# Designing a minibinder against a resolvase HTH domain-containing protein

The target is a resolvase HTH domain-containing protein from Streptosporangiaceae.

Target sequence: MAGRRPKIDRVQLGRLVEAGWSVQELAERFGVSESGVLQAKRAAGLSKAMLDHSRAIPWRLRAEHRQSGPATNLRNLSAVAQGRKIPEEKLNTALRWARRLVDGGLDIAYRPEDGFCEITASEDSHIAALLADVRRVVEE

Starting binder sequence: QPEPEYVYYYAVDPDDDGDNPYIYYYRVPADAGEDDEDAQEILGVTNDPDLYDELEDYPEEANDIIMDYFLR

In silico complex, binder last:
Amino acid sequence: MAGRRPKIDRVQLGRLVEAGWSVQELAERFGVSESGVLQAKRAAGLSKAMLDHSRAIPWRLRAEHRQSGPATNLRNLSAVAQGRKIPEEKLNTALRWARRLVDGGLDIAYRPEDGFCEITASEDSHIAALLADVRRVVEE
Amino acid sequence: QPEPEYVYYYAVDPDDDGDNPYIYYYRVPADAGEDDEDAQEILGVTNDPDLYDELEDYPEEANDIIMDYFLR
């Protein structure tokens, strides 16, 4: 008798993961535990790497500043620059904000005591570089 | 008897860009086979968007952040 082998067909698992099925839905579909789904996704290389926002937010934000408007806009731009799809209205909000800064000769900076602040842009403008990264992705 | 060593993982669910994904934190005995679906243990599940953002803001600290979130 062959040993117990995956209850989960890797081809079917891959199709359902790509279609956006949750761990809970996959567990029901394949008749396995959520733990079994997590193991199967990891073994099959189907776990998604999270994004890295450290270039867009190079500062250590205090907790009270992490969900501010500038932080949210920077994350949304960073996500698009890394190829993640986001709702159009969130992208448009972040783009309007970034374009306003660039057009005004401004950049975004952060200090723990003050939060985010708008400063005079230098040749090494942070927001201009991030906006350029976003444009490369959305214009391809 | 001594407890086995564990490897700790987290995973985002669903993996696509859902509006409020869940984060699973779990562990697997270091000596478990890759096909041993019964060996692993879910330690916590959350859909907290602040945790999600923090993990993406500080990827080199992510393991410490998520461990502190669930095991503190």
């Amino acid at each position: 008798m062959a040993g117990r082998r995956p209850k989960i067909d890797r081809v079917q698992l891959g199709r359902l993961v790509e279609a956006g099925w949750s761990v809970q839905e996959l567990a029901e579909r394949f008749g396995v535990s959520e733990s079994g789904v997590l193991q199967a996704k990891r073994a099959a290389g189907l776990s998604k790497a999270m994004l890295d926002h450290s270039r867009a937010i190079p500062w250590r934000l205090r907790a009270e500043h992490r969900q501010s408007g500038p932080a949210t806009n920077l994350r949304n731009l960073s996500a698009v620059a890394q190829g993640r799809k986001i709702p159009e209205e969130k992208l448009n909000t972040a783009l309007r904000w970034a374009r306003r800064l660039v057009d005004g000769g401004l950049d975004i900076a952060y200090r723990p005591e003050d939060g985010f602040c708008e400063i005079t842009a230098s040749e090494d403008s942070h927001i201009a570089a991030l906006l350029a990264d976003v444009r490369r992705v959305v214009e391809e | 008897q001594p407890e086995p060593e564990y490897v700790y993982y987290y995973a985002v669910d669903p993996d696509d860009d859902g509006d409020n994904p869940y984060i699973y934190y779990y562990r697997v005995p270091a000596d478990a086979g890759e096909d041993d679906e019964d060996a692993q243990e879910i330690l916590g599940v959350t859909n907290d968007p602040d945790l999600y953002d923090e993990l993406e803001d500080y990827p080199e600290e992510a393991n410490d952040i998520i461990m502190d979130y669930f095991l503190r």

All structures and binding outcomes here are computed predictions, not measurements.

## Trial 1

Q: What does D57Q, in the binder's first helix, do to the starting design?

A: It is predicted to diminish binding greatly. Asp57 forms a salt bridge with target Arg75, and with glutamine there, the binder cannot be placed reliably. Glutamine is polar but neutral, so the lost negative charge is a likely cause.

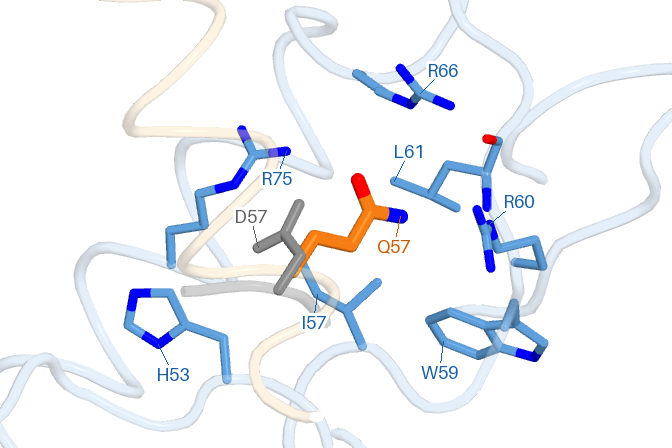
D57Q overlaid on the earlier pose, with the old side chain gray, the new one orange, and target residues including His53, Ile57 and Arg75 blue. Here and below, any dashes link polar atoms that lie close in one sampled model; some don't hold up in repeat predictions, and the text doesn't count them.

## Trial 2

Q: How does D53R, a charge reversal in the same helix, fare?

A: Computed binding goes down. Asp53 hydrogen-bonds to target Gln67 and lies against target Arg75 in a salt bridge. Arg53 finds no lasting partner, plausibly because Arg75 repels it. Nearby, binder Tyr52 also loses its hydrogen bond to target Arg84.

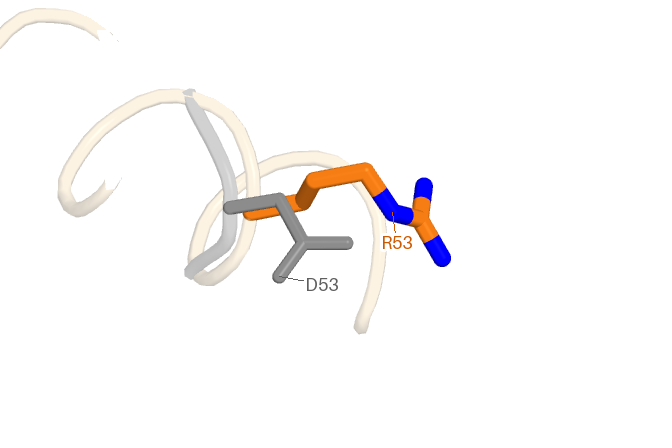
D53R, with the old binder overlaid on the new pose.

## Trial 3

Q: What happens when Y26Q, in the second strand, accompanies E56W, in the first helix?

A: The pair is expected to hurt badly. Tyr26 touches target Leu38 and hydrogen-bonds to target Arg42. Glu56 nestles against the target's Met50, Leu51 and His53, with hydrogen bonds to the latter two and a salt bridge to Arg84. The variant has no dependable placement. Bulky tryptophan may disrupt that network, but either mutation could be responsible.

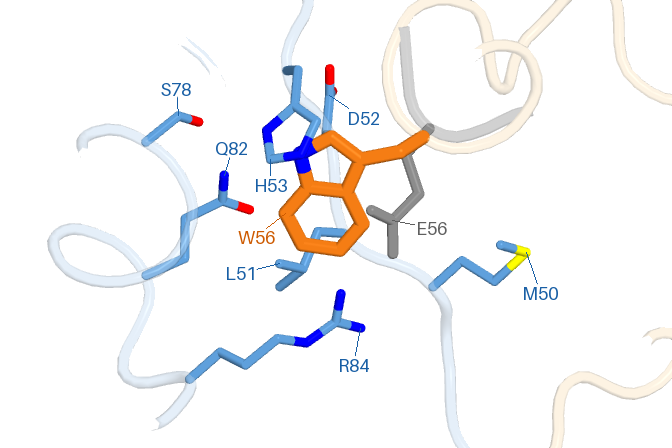
E56W overlaid on the earlier pose, near target Met50, Leu51, His53 and Arg84.

## Trial 4

Q: What about Q40Y, in a loop, with E54D, in the first helix?

A: This variant is predicted to bind far more weakly. Gln40 rests on the target's Gln39 and hydrogen-bonds to its Arg42 and Ser35 backbone, while Glu54 pairs with target Arg66. The new complex is too uncertain to read. Tyrosine may crowd its site, or the shorter aspartate may fall short of Arg66.

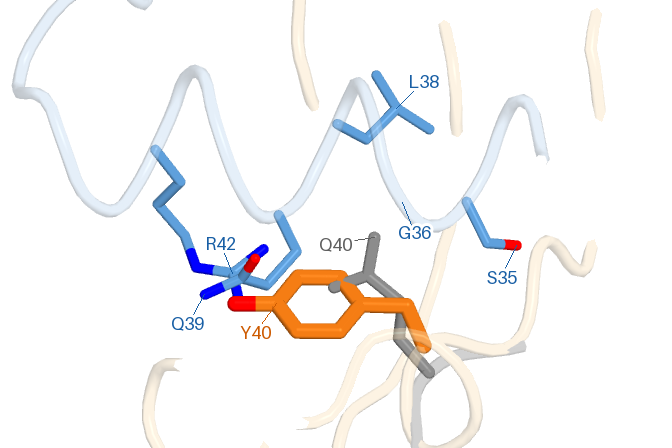
Q40Y overlaid on the earlier pose, near target Ser35, Gln39 and Arg42.

## Trial 5

Q: How do E37P, in a loop, and E61D, in the second helix, affect the design?

A: Computed binding stays about level, and neither is kept. Glu37 sits against target Gly36, whereas Pro37 only grazes that area. Asp61 preserves Glu61's salt bridge to target Arg60, suggesting that either acid can serve there.

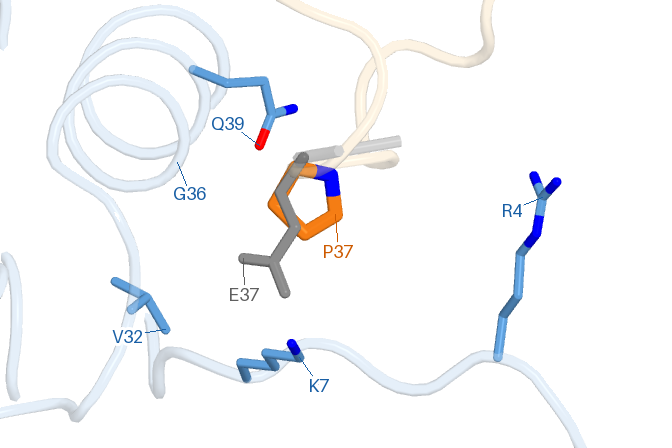
E37P with target Val32, Gly36 and Gln39.

## Trial 6

Q: What follows from Y58N, in the loop between the binder's helices?

A: Computed binding drops steeply. Tyr58 lies against target Arg60 and hydrogen-bonds to the backbone of target Leu61. With asparagine, no trustworthy arrangement emerges. This small amide probably cannot replace the flat surface that a ring offers arginine.

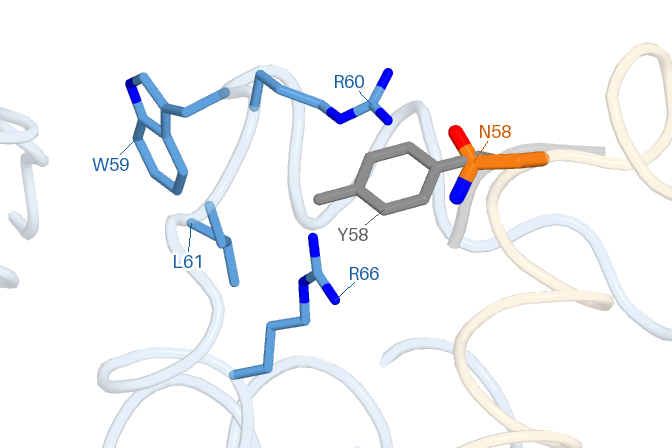
Y58N overlaid on the earlier pose, near target Trp59, Arg60, Leu61 and Arg66.

## Trial 7

Q: What is the effect of the loop mutation D35E together with D53K in the first helix?

A: They are predicted to diminish binding sharply. Asp35 and Asp53 form salt bridges to target Arg5 and Arg75, respectively, and the variant's position on the target is unresolved. Lysine repeats the charge reversal of trial 2, making it a suspect, though D35E may contribute.

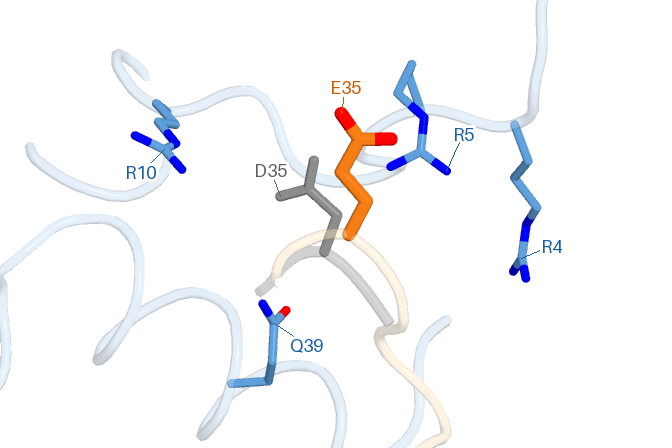
D35E overlaid on the earlier pose, near target Arg4, Arg5 and Arg10.

## Trial 8

Q: What does Q40S, which shortens a polar loop side chain, do?

A: It is predicted to boost binding, giving a new best design so far. Ser40 keeps the hydrogen bond to target Arg42 and trades the one to target Ser35 for side-chain and backbone hydrogen bonds to target Gln39. The binder shifts, and its Asp13 leaves target Ser22 and Val23, gaining contacts with target Leu38 and Ser47. The smaller residue may allow a better seating.

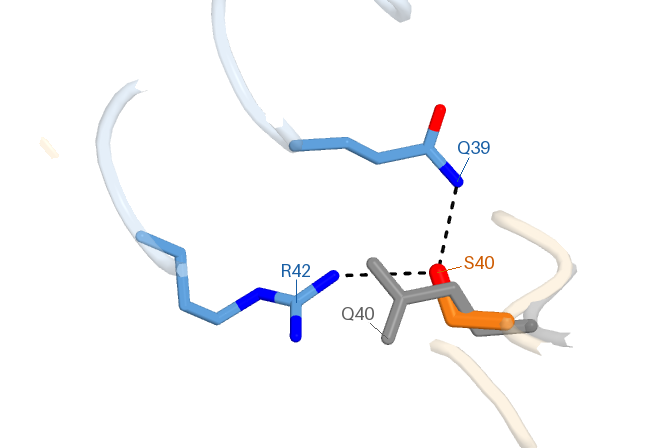
Q40S near target Gln39 and Arg42, with the old binder overlaid on the new pose.

## Trial 9

Q: With Ser40 in place, how does N20R, in the loop after the first strand, fare?

A: Computed binding goes up, and N20R is carried forward. Asn20 has no stable contact with the target, whereas Arg20 leans on target Gln24. Arginine's length probably lets it span a gap that asparagine cannot.

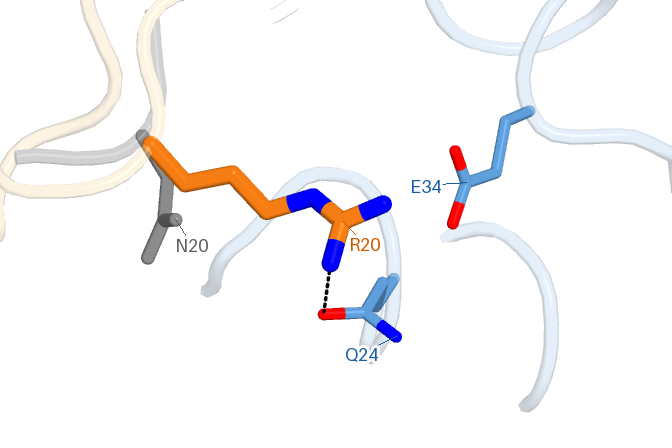
N20R with target Gln24 and Glu34.

## Trial 10

Q: What comes of D13I and P14Y, where the first strand runs into that loop?

A: They are expected to hurt severely. Asp13 touches the target's Leu38, forms a salt bridge to its Lys41 and hydrogen-bonds to its Ser47. Pro14 rests on target Lys48. The variant cannot be positioned with confidence. Isoleucine cannot make those polar bonds and tyrosine may reshape the loop, but their effects are not separated.

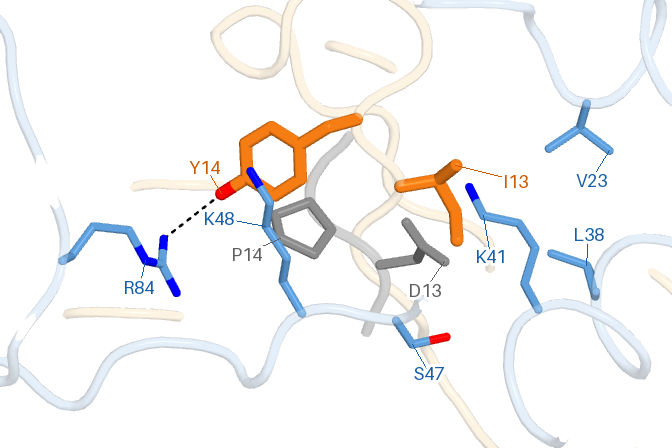
D13I and P14Y with target Leu38, Lys41, Ser47 and Lys48.

## Trial 11

Q: And D15Y, in the same loop, combined with Y26D, in the second strand?

A: The design is predicted to bind much more weakly. Asp15 contacts target Ser22 and hydrogen-bonds to the backbone of target Val23, while Tyr15 holds on to nothing. Asp26 replaces Tyr26's packing and hydrogen bond at target Arg42 with a salt bridge, and the binder shifts. The new charge pair apparently cannot offset the losses.

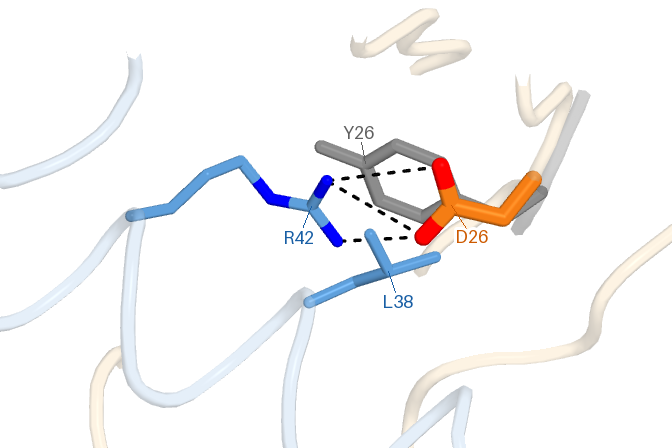
Y26D near target Leu38 and Arg42, with the old binder overlaid on the new pose.

## Trial 12

Q: What happens with E56D, which keeps the charge at this helix position?

A: Computed binding falls a long way. Glu56 fits against the target's Met50, Leu51 and His53, hydrogen-bonding to Leu51's backbone and to His53. Asp56 makes no persistent contact, and the binder sits differently. Charge alone seems insufficient here: the site probably needs glutamate's extra reach.

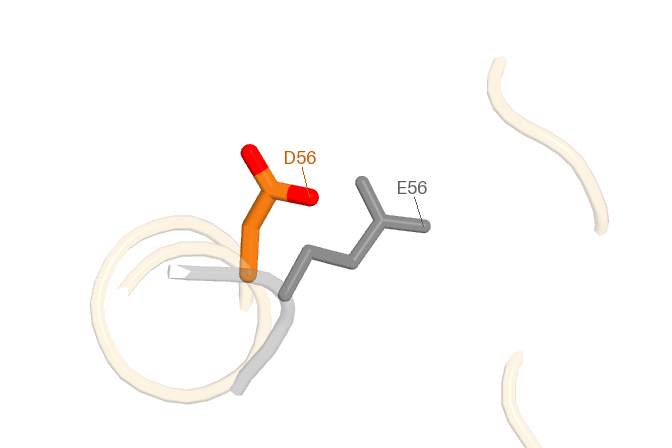
E56D, with the old binder overlaid on the new pose.

## Trial 13

Q: How does the design respond to P59E, at the start of the second helix?

A: The mutation is predicted to diminish binding greatly. Pro59 lies against target Asp52, whereas Glu59 pairs with target Lys48 in a different binding arrangement. Repulsion from Asp52, or the loss of proline's rigidity, may disfavor the earlier one.

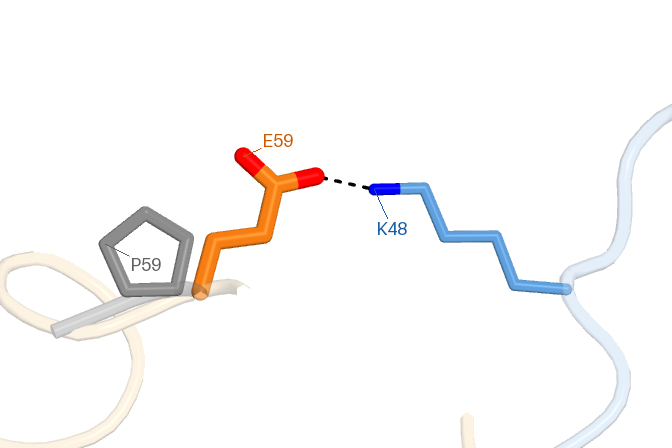
P59E near target Lys48, with the old binder overlaid on the new pose.

## Trial 14

Q: What does D57S, a small polar substitution in the first helix, do?

A: It is expected to hurt a great deal. The salt bridge to target Arg75 disappears, and Ser57 merely brushes that residue and target Ile57. Binder Glu56 also loses its backbone hydrogen bond to target His53. As in trial 1, the charge appears important.

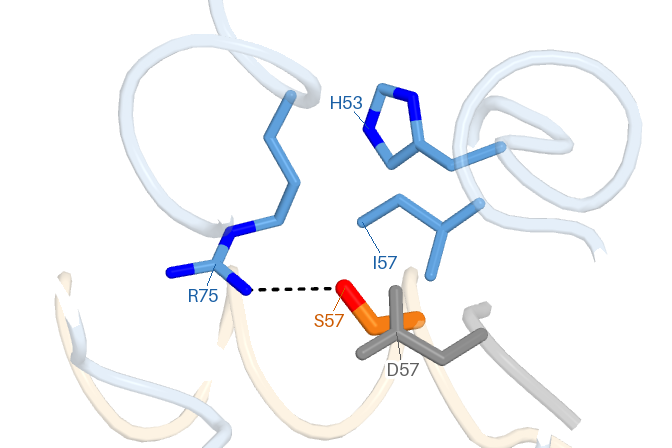
D57S with target His53, Ile57 and Arg75.

## Trial 15

Q: What about D15E, which lengthens an acidic loop residue?

A: Predicted binding is essentially unchanged, so Asp15 stays. Glu15 retains the contact with target Ser22 and the hydrogen bond to target Val23's backbone. It adds packing against Val23 and a backbone hydrogen bond to target Lys48, without evident benefit.

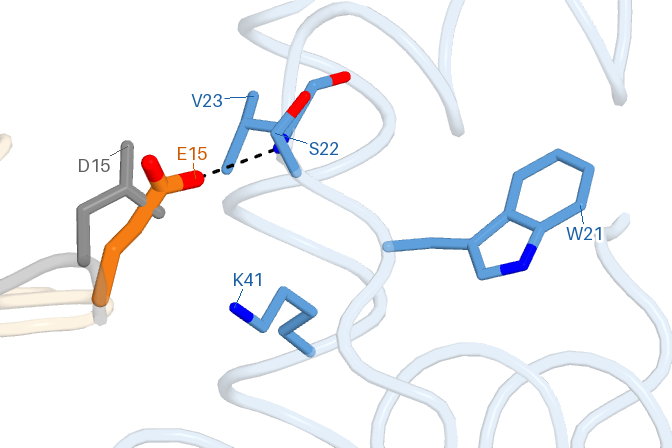
D15E with target Trp21, Ser22, Val23 and Lys41.

## Trial 16

Q: How does D53L, a hydrophobic substitution in the first helix, fare?

A: Computed binding goes down. Leu53 still lies against target Arg75, but it cannot form aspartate's salt bridge there or its hydrogen bond to target Gln67. Together with trial 2, this suggests that the position needs the acid's polar bonds as well as its packing.

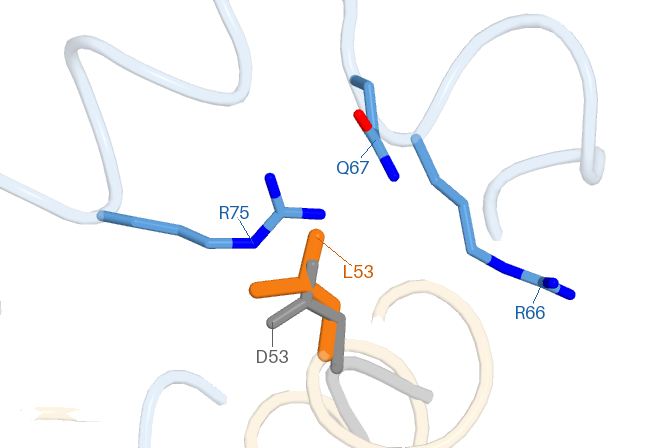
D53L with target Arg66, Gln67 and Arg75.

## Trial 17

Q: What results from E54F, in the first helix, plus Y58H, in the following loop?

A: The variant is predicted to bind more tightly and becomes the best design so far. Phe54 gives up the salt bridge to target Arg66 but still packs against it. His58 stays on target Arg60 without the hydrogen bond to target Leu61. Elsewhere, binder Asp16 gains a salt bridge to target Arg84. Flat rings may suit these arginines, but neither mutation can be credited alone.

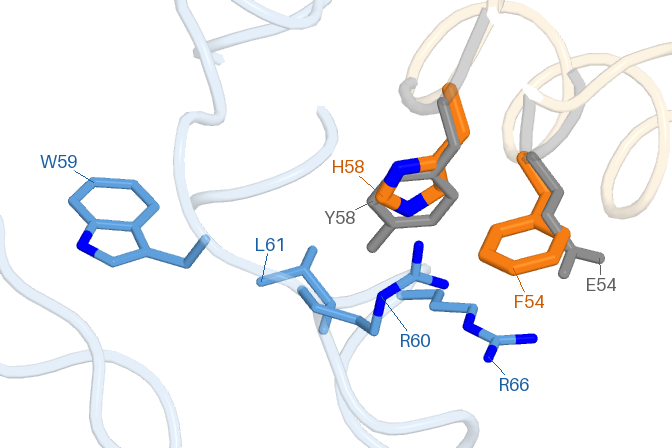
E54F and Y58H with target Trp59, Arg60, Leu61 and Arg66.

## Trial 18

Q: What does A11V, which adds bulk in the first strand, do to that design?

A: Computed binding drops sharply. Ala11 only skims target Arg42, while Val11 presses against it. Binder Asp13 loses its hydrogen bond to target Ser47, and binder Asp16 its salt bridge to target Arg84. The branched side chain may nudge the strand and loop out of position.

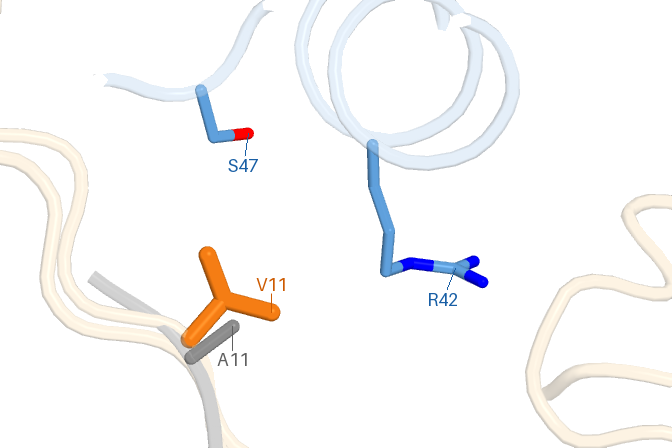
A11V with target Arg42 and Ser47.

## Trial 19

Q: What is the effect of D57T in the first helix?

A: It is expected to hurt. Thr57 packs against target His53 and Ile57 but lacks the salt bridge to target Arg75, and binder Asp50 lets go of target Gln67. Packing may soften the loss compared with glutamine or serine, although those were tried in earlier designs.

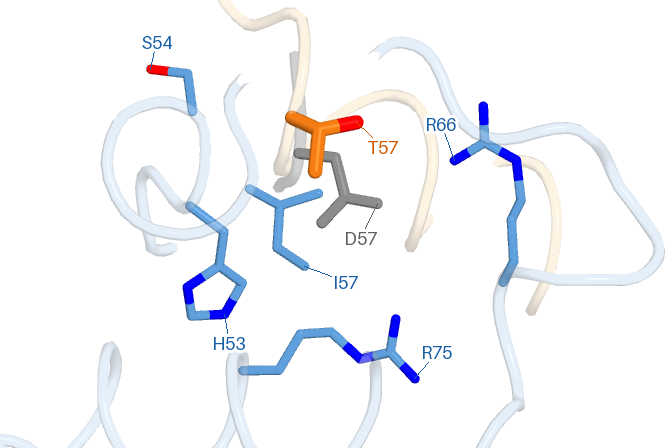
D57T with target His53, Ile57 and Arg75.

## The final design

The overall best comes from trial 17. It carries N20R, Q40S, E54F and Y58H, and is predicted to bind far more tightly than the starting design, with a confidently modelled interface.

Final binder sequence: QPEPEYVYYYAVDPDDDGDRPYIYYYRVPADAGEDDEDASEILGVTNDPDLYDFLEDHPEEANDIIMDYFLR

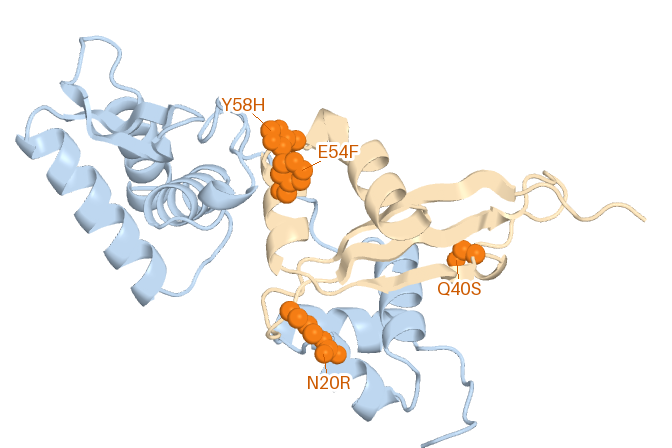
The final complex, with the target pale blue, the binder pale orange, and side chains that differ from the start as orange spheres.

## What this target wants from a binder

The predictions favor an acidic first helix on the binder: Asp53 and Asp57 to pair with target Arg75, and Glu56, with its full length, to reach target Met50, Leu51 and His53. Around these, they favor rings at binder positions 54 and 58 against target Arg66 and Arg60, proline at 59, and either acid at 61.

Elsewhere on the binder, they favor a small hydrogen-bonding serine at 40 for target Gln39 and Arg42, and a long arginine at 20, which pairs with target Glu34 in the final design. Either acid suits position 15. Binder Asp13 engages target Lys41 and Ser47, and binder Tyr22, Tyr24 and Tyr26 cover the patch around target Leu38 and Arg42, though none of these binder residues is tested alone.

The predictions argue against removing the negative charge at binder positions 53 or 57, shortening Glu56, replacing the ring at 58 with a small amide, placing glutamate at 59, or enlarging Ala11 to valine. A new contact often fails to repay the loss of established ones.